Tuning a nanobody against a TfoX N-terminal domain-containing protein

The target is a TfoX N-terminal domain-containing protein from a Rhodospirillales bacterium, and the sequence used here may be one domain of it. Its binding site combines strands and loops, with aromatic side chains, prolines and positively charged residues on offer.

Target sequence: MAGTHVADLQSLISRMAPKMGDGVRLECKRFFSGAAAYADGRIFMTLTPAGLALKLPEHGRATLMAAGGRPLRYFPNAPVKKEYVLCPSELGDEALAHWIALSVTFVQRKP

Starting nanobody: QVQLQESGGGLVQPGGSLRLSCAASGSSFRLDYSGWYRQTPGNQRELVATIDPEGDTDYADSLKGRFTISRENAENTVYLQMNSLKPEDTAIYYCKYHNGESVDSDNIYWGQGTQVTVSS

Predicted complex (target, then binder):
């Protein structure tokens, strides 16, 4: 299960990567029940049985929630992961690339 | 296979401090999602604190500021620092571990519990 998530997330990153600039090192690794993507060692995106989720600044989270995103819990009754939003399943590739780029920028500028 | 060893409980006076430890052991085991719960007789276990795979913490609202959860990944150990203890904190404290490596619900583990008694 986690190995499938790693392969799927790696494929997604490869397909979406062109928007993120040459100076960013992207990695995909096993993470809890699935996989996570890291930009220069900083986690920004997870793919787990809960779905595809992005770390985003507060305004980005509000916008994506209004567009059908949902709060992230890694399992039933887990605490909400406040900096993440589960992406709507129907996002097109260009919209998703936009959100991924915003997520990478967000985590790279965190203290 | 996976074993959780709790320590650090005991009798303490009001206003005192205790540090609980929960060490996990077992080959190929990772301490991904950990927490502390407490229970008084006749009641369900209640959440005290959690620490997730990213190191983010969450606390029961009434305990924030007095209790601190932390984790040492190199030692597969999670800690609960309890300060300014009150008689209301008297309970059995359990550590909980949730392994995300499997979709099977049997990957939730509980420690045996350690008694904390706050009394003059």

Residues are numbered sequentially along each chain, not by an antibody scheme. Every structure and effect described here comes from computation, not measurement.

At the start, the nanobody's CDR1 lies against target F32 and F75, CDR2 meets target F31 and K81, and CDR3 reaches target S33 and F75. Each candidate mutates the parent sequence, meaning the best design so far, and is compared with it.

The first candidate combines Y33->H in CDR1 with P53->D in CDR2. Given these mutations, the model would expect greatly diminished binding. In the parent, Y33 rests on target F32 and F75, and P53 on target F31 and F32. The candidate has no reliable pose. More polar side chains may suit this aromatic patch poorly, but the two effects cannot be separated.

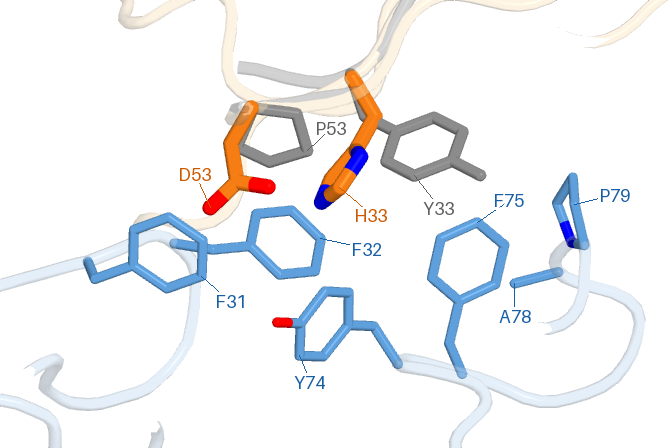
Y33->H and P53->D near target F31, F32 and F75, with old side chains gray, new ones orange and target residues blue. Only one of the repeated predictions is pictured each time, with dashes for its possible hydrogen bonds; the discussion ignores those that don't recur across predictions.

Next is E54->M in CDR2. One would expect this variant to bind the target far more weakly than the parent. The glutamate forms salt bridges with target K55 and K81, hydrogen-bonds to Y84 and packs against F31 and I43. With methionine, the model finds no convincing placement, plausibly because a neutral side chain cannot pair with the lysines.

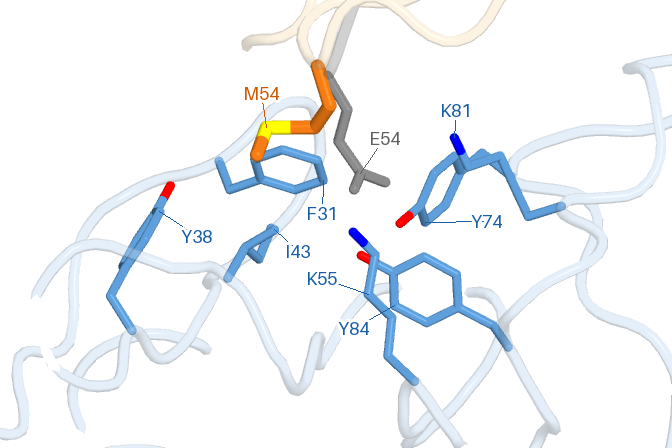
E54->M with target F31, K55, K81 and Y84.

Y33->G on its own is a predicted gain for binding. The tyrosine's packing on target F32 and F75 gives way to a faint touch on F75, and the pose shifts. Binder D32 leaves target F32 and hydrogen-bonds to target S33, including its backbone, while binder R30 settles on F32. Binder E54 loses target I43 and K55. Removing the ring may let the loop seat differently, and this candidate becomes the parent.

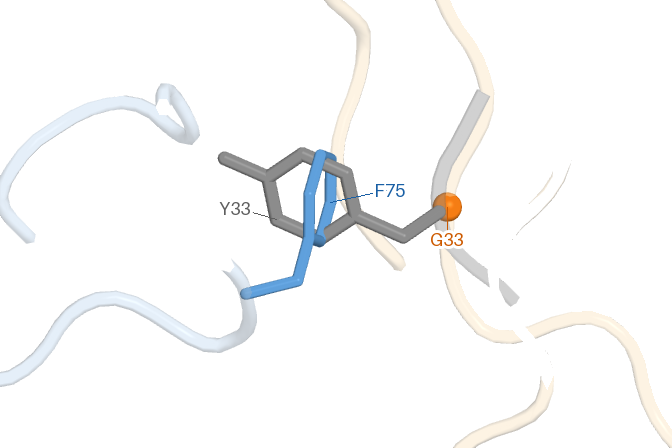
Y33->G beside target F75.

Against the target, D58->T in CDR2 with E101->R in CDR3 makes for an essentially unchanged binder in the model. Position 58 goes from packing on target P79 to grazing N77, A78 and P79, while position 101 goes from marginal contacts to packing on target A50. Either neither charge matters much or the effects cancel. The parent stays.

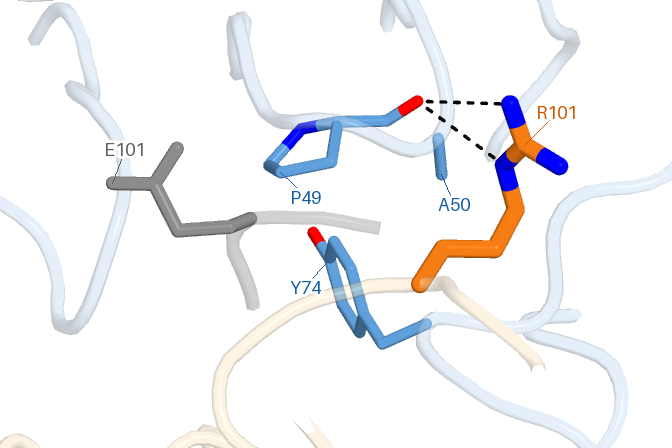
E101->R near target P49, A50 and Y74.

The computed verdict on P53->A is sharply reduced binding. The proline nestles against target F31, F32 and Y74, whereas the alanine variant has no dependable pose. Proline offers a nonpolar ring to these aromatics and also restricts the backbone, so either property could be what alanine lacks.

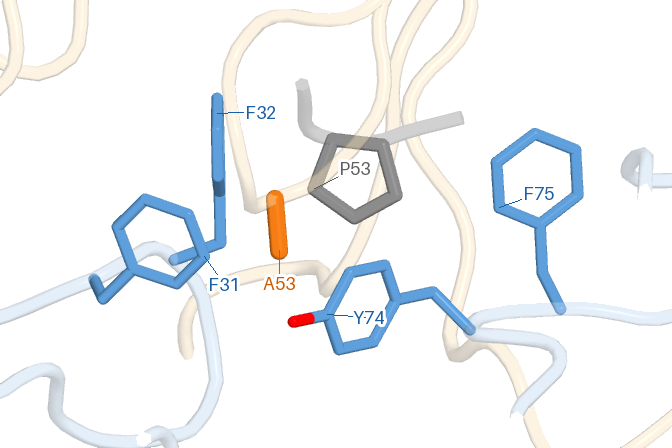
P53->A among target F31, F32, Y74 and F75.

Given D52->Y and P53->E together in CDR2, the model would expect much poorer binding. The parent's D52 packs on target Y74, P79 and K81 and forms a salt bridge with that lysine. The candidate adopts a different pose, where Y52 lies against target F31, F32, Y74 and K81, and E53 leaves the aromatics to pair with target K55. These new contacts apparently cannot replace the original arrangement.

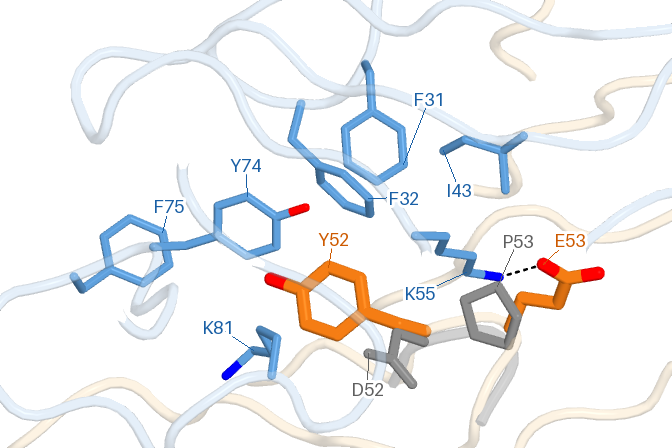
D52->Y and P53->E with target F31, F32, K55 and K81.

One would expect the T50->D variant, also in CDR2, to bind far less tightly than the parent. The threonine packs on target F75 and N77 and hydrogen-bonds to the N77 backbone. With aspartate, no pose is trustworthy. A carboxylate is costly to bury and normally cannot donate a hydrogen bond as a hydroxyl does, which may explain the result.

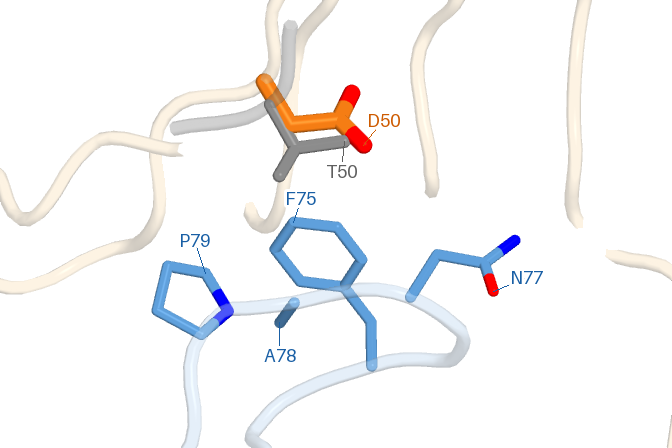
T50->D beside target F75 and N77.

The CDR3 pair H98->Y and E101->Y is a gain for predicted binding. Y98 keeps the histidine's packing on target F75 and P76. Where E101 only brushed the target, Y101 lies against its P49, A50, Y74 and F75, and binder D52 also picks up F75. The contacts suggest that a ring at 101 suits this nonpolar surface, though neither mutation is tested alone. Both enter the parent sequence.

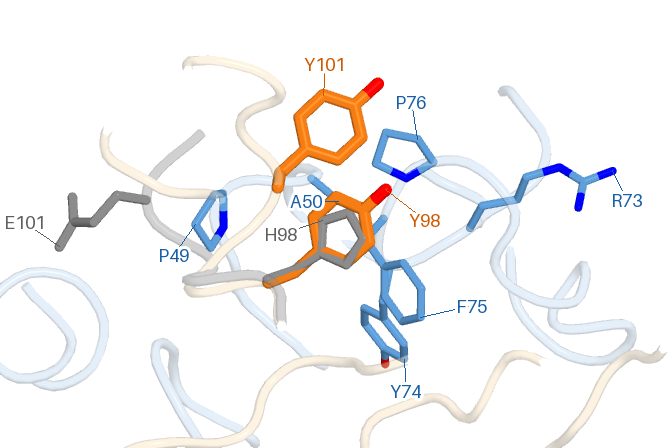
H98->Y and E101->Y with target P49, Y74, F75 and P76.

In the model, D52->F makes for a much worse binder. The aspartate sits among target Y74, F75, P79 and K81, and the phenylalanine variant cannot be placed with confidence. Despite the aromatic neighbors, added bulk and the loss of a charge partner for K81 are likely liabilities.

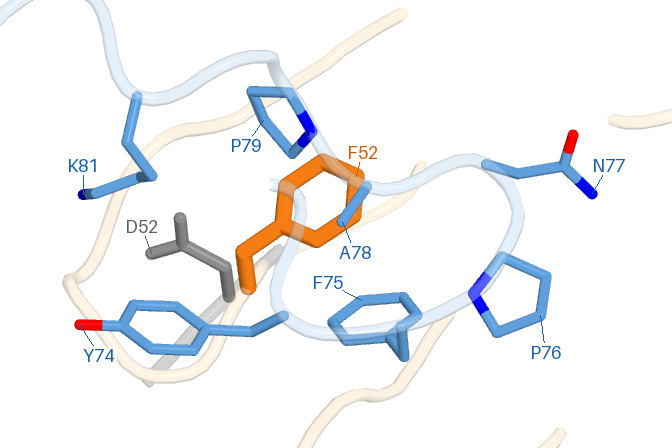
D52->F among target Y74, F75, P79 and K81.

For R30->Y in CDR1 with D52->N, the predicted verdict is heavily reduced binding. Binder R30 packs on target R30, F32 and S33, but the tyrosine makes no lasting contact. N52 keeps only target P79 and loses the salt bridge. Binder P53 also loses target F31 and Y74. Asparagine is about the size of aspartate, which hints that charge matters at 52, although the tyrosine may share the blame.

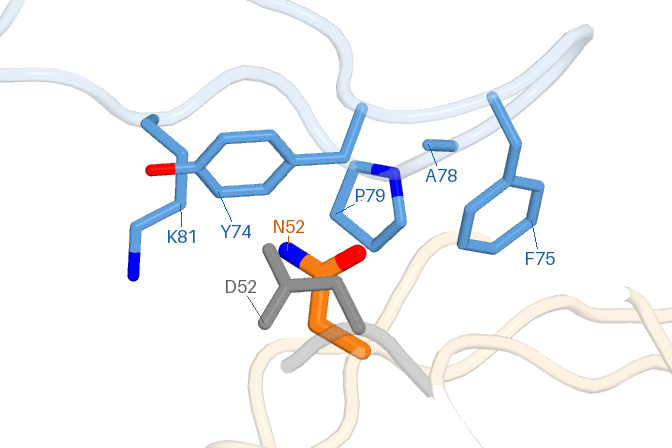
D52->N near target F75, P79 and K81.

Given R30->I with I51->V in CDR2, the model would expect improved binding. Isoleucine keeps the packing on target F32 and S33 without holding a positive charge near the target's own R30. Position 51 only skims target F75 before and after. Binder D52 loses target Y74, and binder E54 loses target Y84. Relief of repulsion is a plausible reason for the gain, provided the packing survives, as it did not in the tyrosine candidate. The pair is carried forward, with the credit undivided.

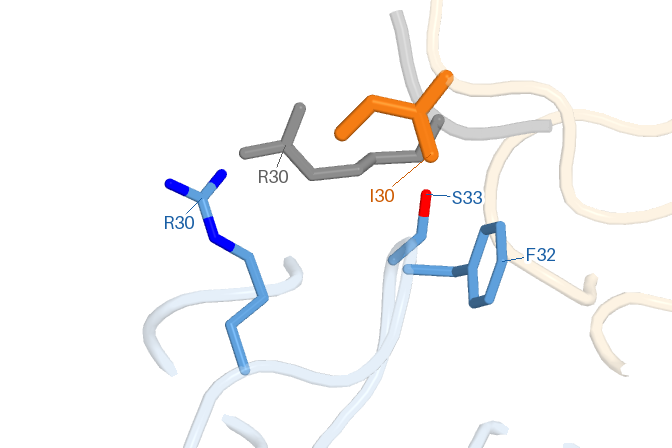
R30->I beside target R30, F32 and S33.

One would expect the D52->V variant to hold the target much more weakly than the parent. The aspartate packs on target F75, P79 and K81, still pairing with the lysine, while valine leaves the model without a credible pose. Large or small, each replacement so far removes the negative charge, which points to the salt bridge as the important feature.

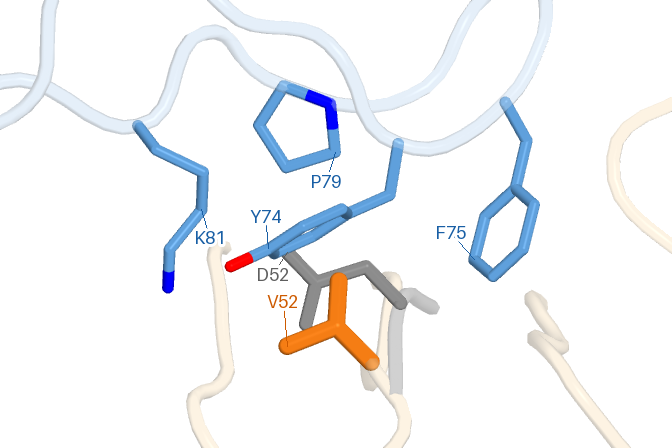
D52->V with target F75, P79 and K81.

G33->V is a large predicted loss for binding. Glycine hardly touches target F75, and valine makes no consistent contact itself. Its neighbors change, however: binder I30 loses target F32, and binder D32 loses its packing and backbone hydrogen bond with target S33, despite some new contacts elsewhere. Since the original tyrosine was accommodated in another pose, the likely lesson is that this particular CDR1 arrangement depends on glycine's small size or flexibility.

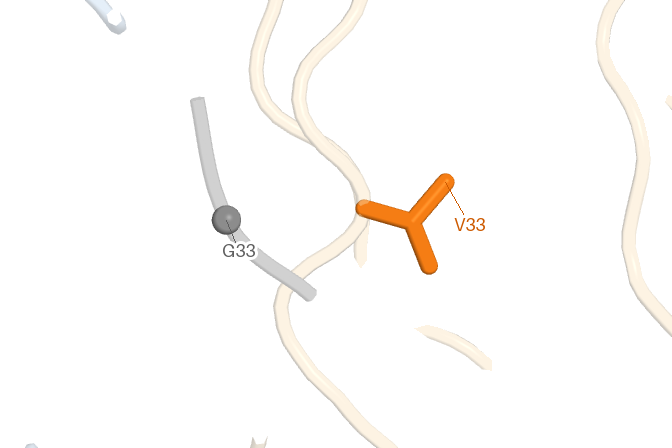
G33->V, with no target residue close enough to be drawn.

S102->G in CDR3 makes for a better binder, according to the model. Neither residue has a stable contact with the target, but neighboring binder V103 now packs on target P49. The effect seems indirect, perhaps through greater backbone freedom in the loop. This candidate becomes the parent.

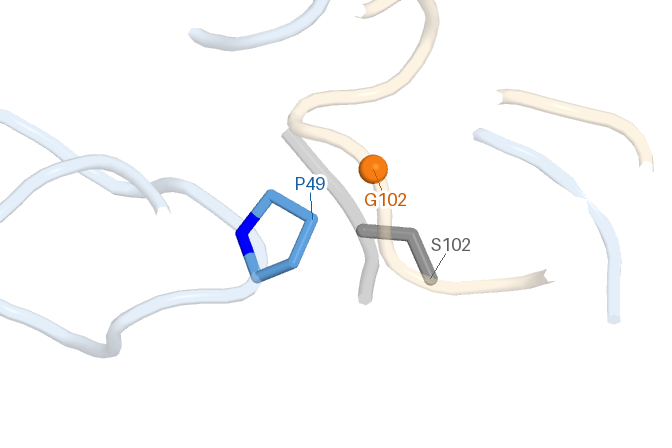
S102->G near target P49.

The computed verdict on T50->S with D56->Y in CDR2 is roughly unchanged binding. Serine keeps the hydrogen bond to the target N77 backbone but gives up threonine's packing. Y56 stays on target P79 and trades the aspartate's salt bridge with K81 for packing against it. A small hydroxyl side chain may be enough at 50, and charge seems less critical at 56 than at 52. The parent is retained.

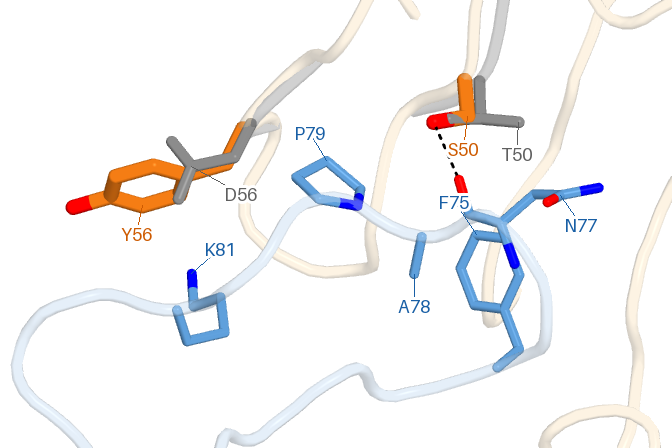
T50->S and D56->Y with target F75, N77, P79 and K81.

Given T50->W and T57->I in CDR2, the model would expect severely diminished binding. In the parent, T50 fits against target F75 and N77, while T57 just grazes target P79. The candidate yields no reliable pose. Tryptophan's bulk and missing hydroxyl are the likelier cause, though the isoleucine cannot be cleared.

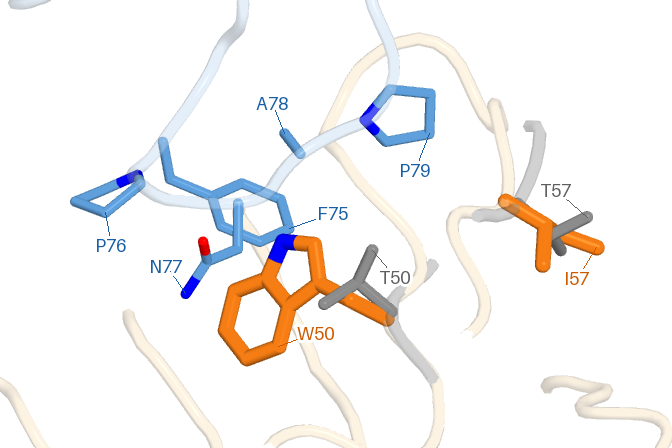
T50->W and T57->I near target F75, N77 and P79.

The best design overall is the S102->G candidate, which also carries R30->I, Y33->G, I51->V, H98->Y and E101->Y. It has a confidently modelled interface and is predicted to bind far better than the starting nanobody.

Final sequence: QVQLQESGGGLVQPGGSLRLSCAASGSSFILDGSGWYRQTPGNQRELVATVDPEGDTDYADSLKGRFTISRENAENTVYLQMNSLKPEDTAIYYCKYYNGYGVDSDNIYWGQGTQVTVSS

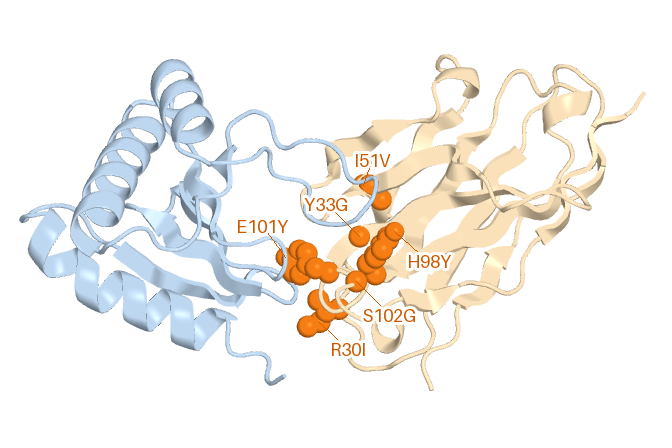
The final complex, with the target pale blue, the binder pale orange and side chains that differ from the start as orange spheres.

For this target, the predictions favor a CDR2 with acidic side chains at 52 and 54 to pair with target K81, proline at 53 against target F31, F32 and Y74, and a small hydroxyl side chain at 50 beside target N77. In CDR1 they favor isoleucine at 30 on target F32, aspartate at 32 bonding to target S33, and glycine at 33. In CDR3 they favor tyrosine at 98 on target F75, tyrosine at 101 against target P49 and Y74, and glycine at 102. Binder positions 56 and 58 appear more tolerant.

The changes to avoid, by the same predictions, are neutralizing 52 or 54, replacing the proline at 53, placing valine at 33, and putting an acid or probably a large ring at 50. A positive charge facing target R30 also seems best left out.